Biochemist: A leucine on one of the target's helices stands out: the starting nanobody touches its side chain and hydrogen-bonds to its backbone. The target is a CHAD domain-containing protein from Ignisphaera.

Target sequence: MIEQVNEVIKKLELAVNRHSMRVKQCKKALREYRRGAATDEDVRNSIAKLLRASKAIRKLLEQLNEYSHFDALDGEASERLHLLAFFISEVSVNEELELWHNILTDSNTIIGVEDLHAQLEHLEQLRQLAHKLFDKTKR

Starting nanobody: QVQLVESGGGLVQAEGSLRLSCLVSGDTFSSAVLGWYRQAPGKQREFVARILVGSFIFYADSVRGRFTISKDNSKKTLYLQMGSLQPEDTAVYYCRLIYKGDYWGQGTQVTVSS

Backbone model:
């Protein structure tokens, strides 16, 4: 039980880092696309990887929010999870939202998200899950 | 099928205020990405303000602190409250709605005299 939660925390750390990397890769692909140095396919591929990384965080947050005995975690693990939850809600979600905002700001609509509305709803749910977890791990 | 109608434009003196409205037909308003753009004579259309889902709001640097975007889901209306207006804010202002499609209004003229 506690060992399983610690494994999910480690997976969450990796998923958060991967998501940050995918946001940066999307920004680079978009800059190169605007310069004519990258193709539509390059942008679509970078966005596809971002969408998967974003969903991976959500799945792990859902697993962690099902756990009911956070008081049983050692103080280091609880603090790591508290800081990760804060980082997700205040940094990860906002970085991805800013990417979508930047894509939409260009009058040439970027391709790569068939249903942007669904992705934005996903980000709102991600923030809510992270906020809930943050409250559960308060010290 | 989605129609957007802007109103509230006009002539105003520098440092004045205006409130733009965008009435949206259809049932997707509350879930849509909503925004304002503007186009000054001889320039490209530029972003002004945007509401993403929830309460995620973005502003262009040139209007931050002076303009406020808001919406009323019950009236299906997007607003842009513009304060401390300057002559460089003179433009045709367009609302934009994105929900499975990308829709633009006809625009409303805002003219700021010095």
């Amino acid at each position: 039980m506690i060992e399983q939660v610690n494994e999910v925390i480690k997976k969450l750390e990796l998923a958060v880092n991967r998501h940050s990397m995918r946001v940066k890769q999307c920004k680079k692909a978009l800059r190169e696309y605007r310069r004519g140095a990258a193709t539509d396919e390059d942008v679509r591929n970078s966005i596809a990887k971002l969408l998967r990384a974003s969903k991976a965080i959500r799945k792990l947050l859902e697993q962690l929010n099902e756990y009911s005995h956070f008081d049983a975690l050692d103080g280091e693990a609880s603090e790591r999870l508290h800081l990760l939850a804060f980082f997700i809600s205040e940094v990860s979600v906002n970085e991805e939202l800013e990417l979508w905002h930047n894509i939409l700001t260009d009058s040439n609509t970027i391709i790569g998200v068939e249903d942007l509305h669904a992705q934005l709803e996903h980000l709102e749910q991600l923030r809510q899950l992270a906020h809930k977890l943050f409250d559960k791990t308060k010290r | 099928q989605v129609q957007l109608v802007e109103s509230g434009g006009g002539l105003v003196q520098a440092e004045g205020s205006l409130r733009l409205s965008c009435l949206v037909s259809g049932d997707t308003f509350s879930s849509a990405v909503l925004g304002w753009y503007r186009q000054a004579p001889g320039k490209q259309r530029e972003f002004v303000a945007r509401i993403l889902v929830g309460s995620f709001i973005f502003y262009a640097d040139s209007v931050r602190g002076r303009f406020t975007i808001s919406k009323d889901n019950s009236k299906k209306t997007l607003y842009l409250q513009m304060g401390s207006l300057q002559p460089e804010d003179t433009a045709v202002y367009y609302c934009r709605l994105i929900y499975k499609g990308d829709y633009w209004g006809q625009g409303t003229q805002v003219t700021v005299s010095s």

Structural biologist: That is target L104, numbering sequentially along each chain rather than by an antibody scheme. Binder Y37, R50 and R96 bond to its backbone, while binder L52, F56 and F58 gather around target L97. Every structure and outcome here is a computed prediction, not a measurement.

Biochemist: How does the first trial, R50H+L52W+F58L, alter the interaction?

Structural biologist: The predicted interaction is greatly diminished. In the starting design, binder R50 hydrogen-bonds to target H101, L104 and T105, binder L52 touches target L97 and L120, and binder F58 lies against target L97, E98 and H101. The variant cannot be placed reliably, so its contacts are unknown, and no single swap can be blamed.

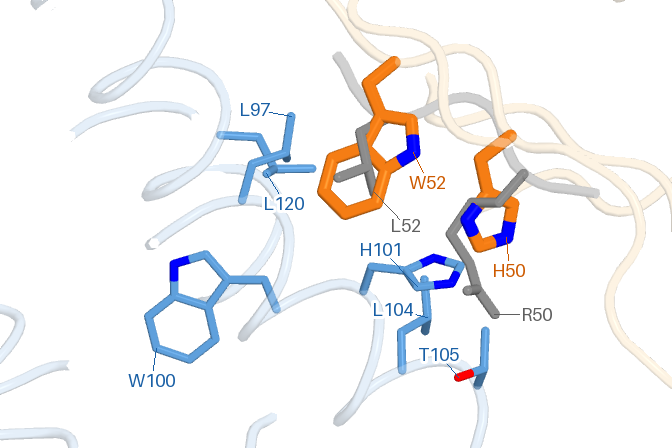
L52W and R50H, with old side chains gray, new ones orange, and target residues, including L97, H101 and L104, blue. Throughout, dashed lines are the polar contacts of just the one model drawn; the description keeps to bonds found in a majority of the models.

Biochemist: Would S31Q+V33F+F58H strengthen the grip?

Structural biologist: No, the modelled grip is far weaker. Binder S31 bonds through its backbone to target H117, and binder V33 just grazes target L104 and L120. Phenylalanine might crowd that space, but with simultaneous swaps and no dependable structure, that is a guess.

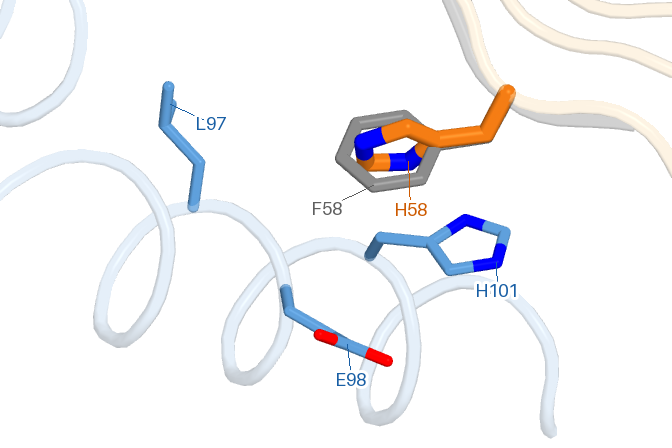
F58H, overlaid on the earlier design's pose, beside target L97, E98 and H101.

Biochemist: Would S31N+V33M+R50W tighten or loosen the hold?

Structural biologist: Loosen it sharply, the prediction says, leaving the binding arrangement uncertain. Tryptophan is unlikely to reproduce the arginine's hydrogen bonds around target H101 and T105, though either CDR1 swap could also contribute.

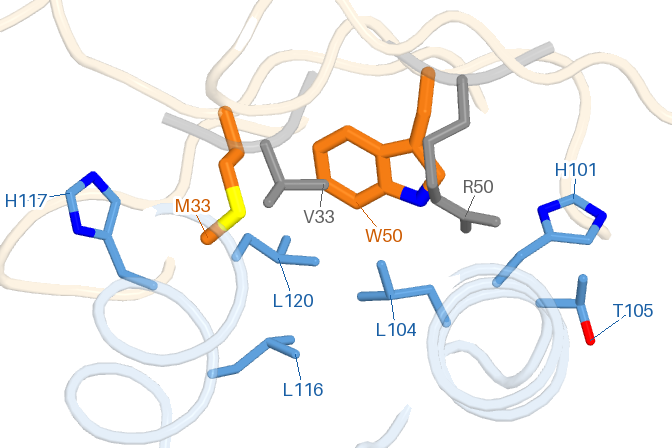
R50W and V33M near target H101, L104, T105 and L120.

Biochemist: True or false: D102F would boost affinity.

Structural biologist: True, predicted affinity goes up. Binder D102, in CDR3, has no consistent partner, whereas phenylalanine rests against target L104 and the loop residues N108, T109 and I110. Binder R96 also gains a hydrogen bond to target N108. The ring probably buries nonpolar surface that a charged aspartate suits poorly. D102F is carried forward in the running best.

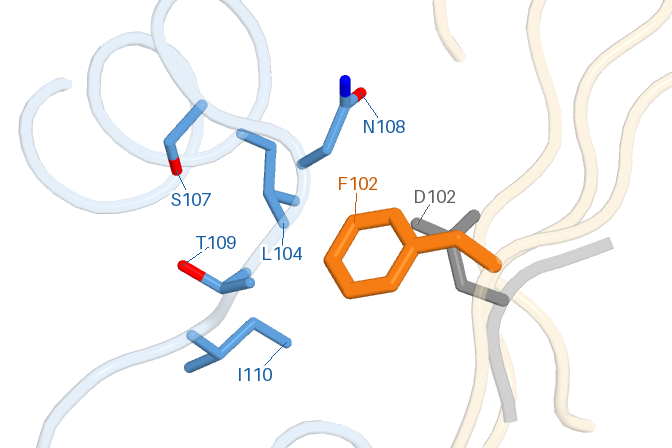
D102F beside target L104, N108, T109 and I110.

Biochemist: True or false: with F58W+R96W+I98T, the nanobody no longer binds as well as the running best.

Structural biologist: True, it is expected to bind much less well, and no trustworthy complex emerges. Beforehand, binder R96 bonds to target N108 and the L104 backbone, and binder I98 touches that same leucine. Disturbing both while enlarging the binder's ring at 58 offers several possible causes.

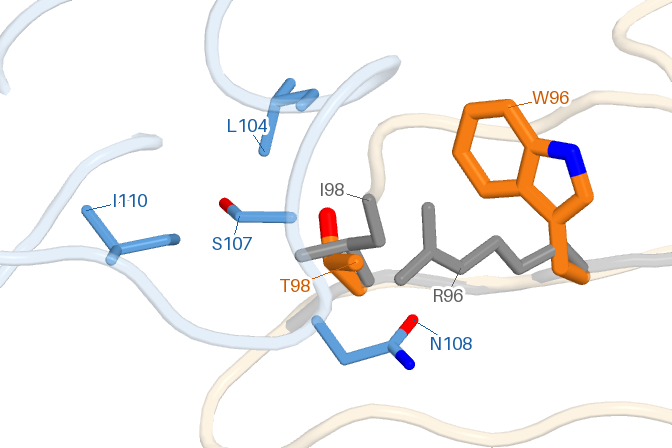
R96W and I98T, overlaid on the earlier pose, near target L104, N108 and I110.

Biochemist: What does R96W alone do to the interaction?

Structural biologist: It severely diminishes the computed interaction, so this swap is damaging even without the other two. The new contacts are unresolved, but I infer that a rigid indole cannot replace the flexible arginine's bonds to target L104 and N108.

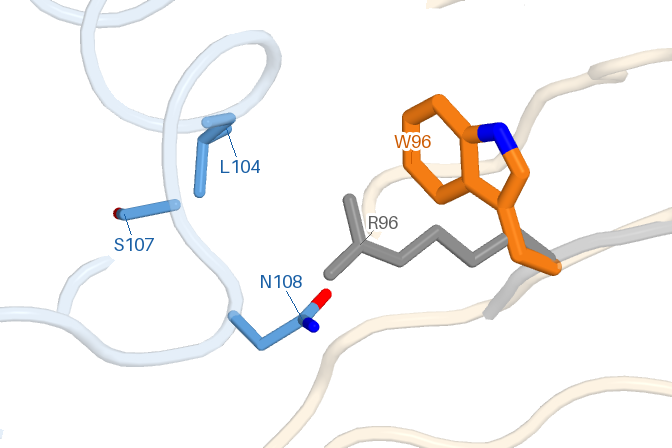
R96W, overlaid on the earlier pose, with target L104, S107 and N108.

Biochemist: Would V33I strengthen binding?

Structural biologist: No, predicted binding weakens. Valine only brushes target L104, L116 and L120, and isoleucine meets them more fully. Binder V53 also gains contact with target E121, and binder R96 bonds to the target's S107 backbone. However, binder S31, L52 and F102 lose their packing against target H117, L97 and L104, respectively. The extra bulk may improve the local fit while shifting its neighbours.

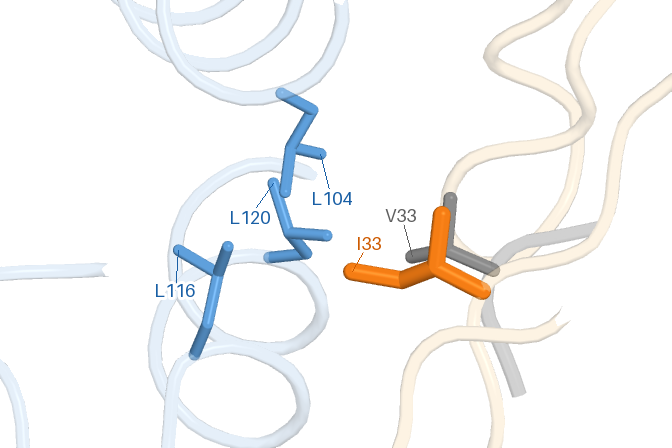
V33I among target L104, L116 and L120.

Biochemist: Tighter or looser with V53I+F58N+F102D?

Structural biologist: Much looser in the prediction, with no clear placement. Restoring aspartate at binder 102 removes the ring that helps at the target loop, F58N removes the ring beside target H101, and V53I alters a contact with target L120. Their shares of the loss cannot be separated.

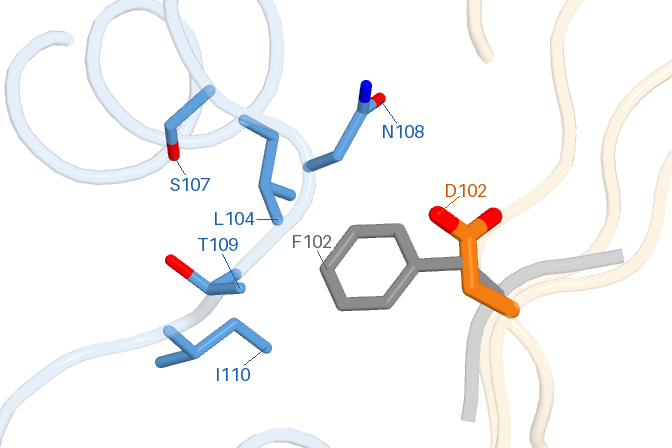
F102D, overlaid on the earlier pose, near target L104, N108, T109 and I110.

Biochemist: True or false: F58M+R96V+F102L would raise affinity.

Structural biologist: False; modelled affinity falls steeply, and the bound geometry is uncertain. Methionine and leucine keep binder positions 58 and 102 hydrophobic but lack flat rings. Valine's side chain cannot hydrogen-bond to target L104 or N108 as arginine does. Any of these might matter.

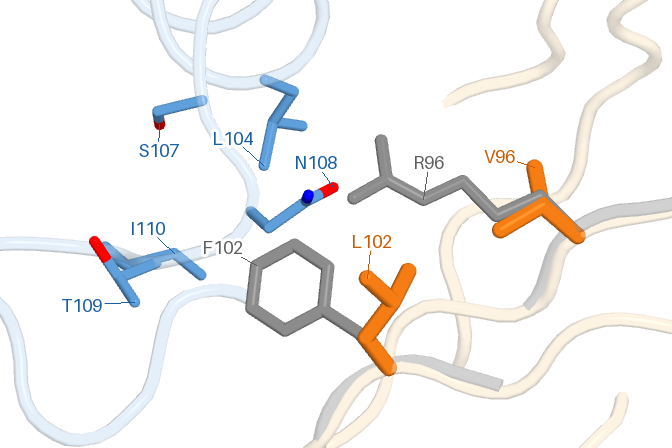
F102L and R96V, overlaid on the earlier pose, beside target L104, N108 and I110.

Biochemist: True or false: L52E leaves the nanobody binding less well than the running best.

Structural biologist: True, far less well by prediction. In the running best, binder L52 nestles against target L97 and H101. There is no reliable view of the glutamate, but burying a charge in place of a nonpolar side chain is probably costly.

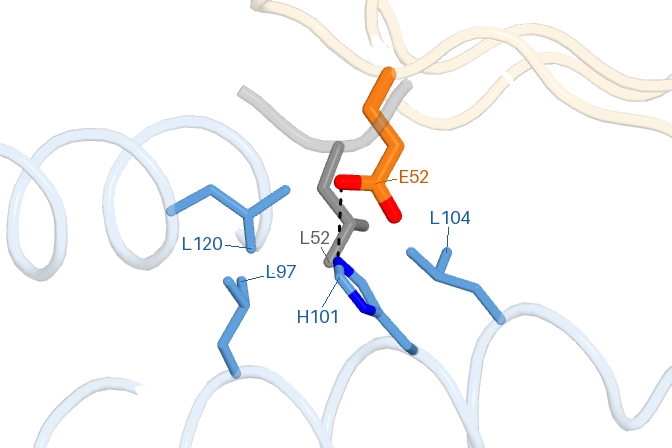
L52E near target L97, H101, L104 and L120.

Biochemist: How does F56K change the interaction?

Structural biologist: The predicted interaction is much diminished. Binder F56 lies against target L97 and R127, and an aromatic face suits both leucine and arginine. Lysine removes that face and could bring like charges together, although the variant's placement is too doubtful to confirm this.

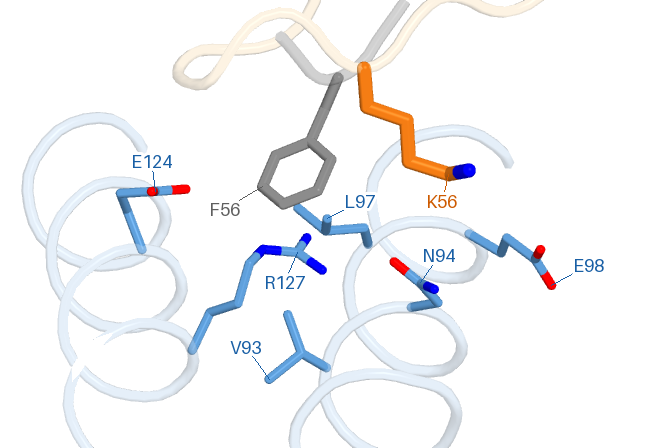
F56K with target L97, E98, E124 and R127.

Biochemist: Would R96Y give a stronger grip?

Structural biologist: No, the computed grip weakens greatly, with no convincing bound arrangement. Tyrosine has a hydroxyl, yet it fares poorly, as tryptophan does. That suggests target L104 and N108 are better served by arginine's reach and multiple hydrogen-bond donors.

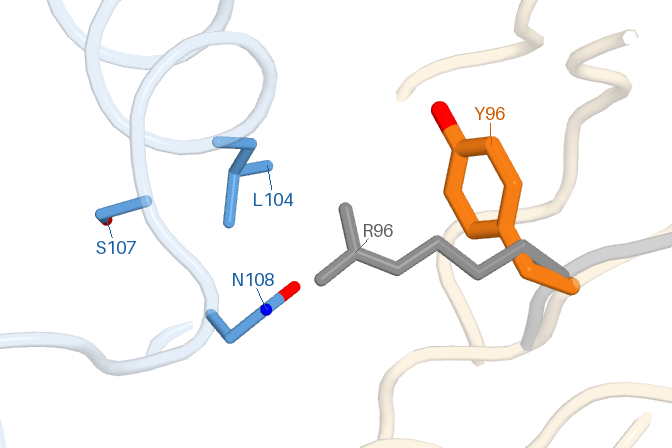
R96Y, overlaid on the earlier pose, beside target L104, S107 and N108.

Biochemist: Would V53W+I98F+F102T tighten or loosen the grip?

Structural biologist: Tighten it, according to the prediction. Binder V53 touches only target L120, while tryptophan spreads across H117, L120, E121 and E124. Binder I98 touches target L104, while phenylalanine also reaches N108, I110 and L116. Binder T102 covers less of the loop than the old ring, but contacts target N108 and bonds to its backbone. Binder V33 now settles against target L104, and binder R96 trades its bond to target N108 for one to the S107 backbone.

Plausibly, binder F98 takes over part of the job of F102 while W53 covers more helix, though no swap is tested alone. All three are carried forward in the running best.

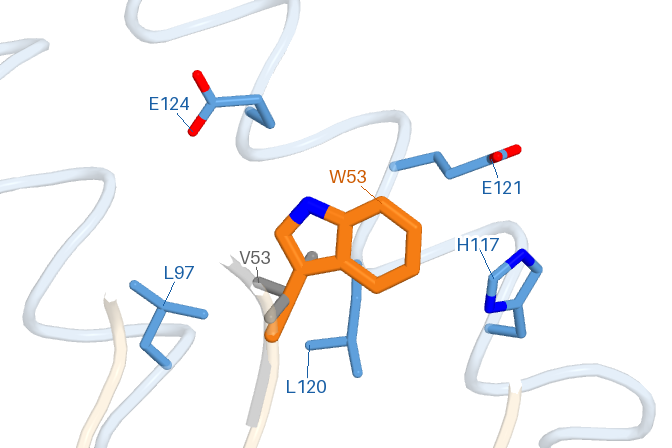
V53W beside target H117, L120, E121 and E124.

Biochemist: True or false: V33Y+F56Y+T102Y would increase affinity.

Structural biologist: False; expected affinity drops a long way. Binder Y33 meets target L120 instead of L104. Binder Y56 keeps target L97 and R127 and adds a hydrogen bond to N94. Binder Y102 touches target L104 and V113 but gives up the N108 bond.

Elsewhere, binder W53 leaves target H117 and gains L97 and L123, while binder Y99 picks up target H117. Binder L52 loses target L120, and binder R96 loses its bond to target S107. The added bulk may push the interface into a poorer fit, but the contacts alone don't explain so large a drop.

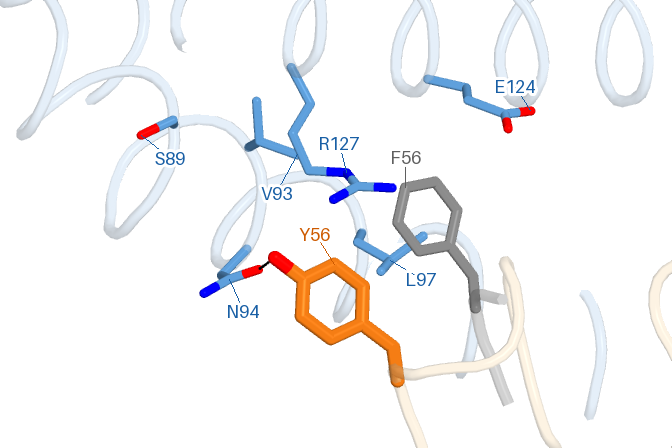
F56Y near target N94, L97 and R127.

Biochemist: True or false: with F58H alone, binding falls short of the running best.

Structural biologist: True, predicted binding is far weaker. Binder F58 covers target L97, E98 and H101, and the variant has no credible pose to compare. Histidine is aromatic too, but smaller and more polar, so this spot seems to need more than just a ring.

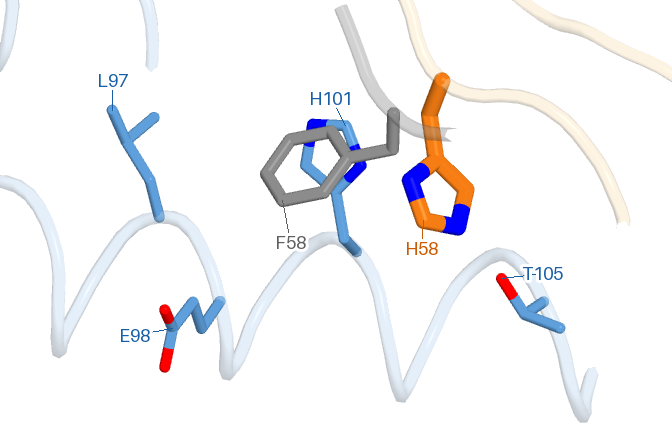
F58H with target L97, E98, H101 and T105.

Biochemist: Which design comes out best overall?

Structural biologist: The starting nanobody with V53W+I98F+D102T. It is predicted to bind far better than the start, and its interface is modelled with confidence.

Final sequence: QVQLVESGGGLVQAEGSLRLSCLVSGDTFSSAVLGWYRQAPGKQREFVARILWGSFIFYADSVRGRFTISKDNSKKTLYLQMGSLQPEDTAVYYCRLFYKGTYWGQGTQVTVSS

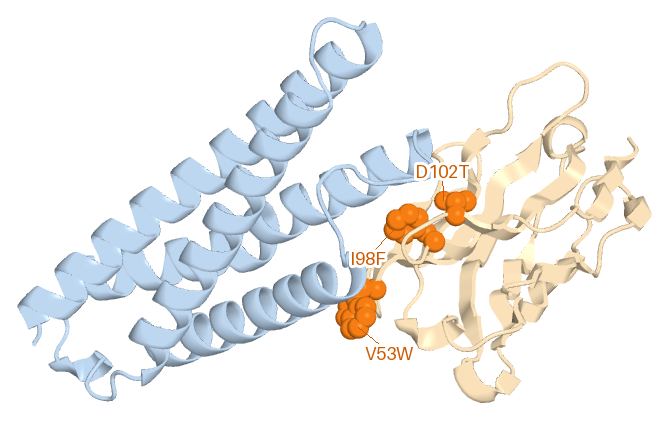
The whole final complex, with the target pale blue, the binder pale orange, and the side chains from V53W+I98F+D102T as orange spheres.

Biochemist: So what does this target want from a binder?

Structural biologist: The predictions favor hydrogen-bond donors flanked by hydrophobic side chains. Binder Y37, R50 and R96 supply the bonds around target H101, L104, T105 and S107, with binder F47 packed alongside, although Y37 and F47 are never varied and R50 never alone. Around target L97, the favored set is binder L52, F56 and F58. Large aromatics at binder 53 and 98 do well together with a small, polar T102, while phenylalanine at 102 helps when 53 and 98 are unchanged.

The predictions argue against glutamate at binder 52, lysine at 56, histidine at 58, and tryptophan or tyrosine at 96. They also favor keeping the small valine at 33, where even isoleucine gains local contact yet lowers modelled binding.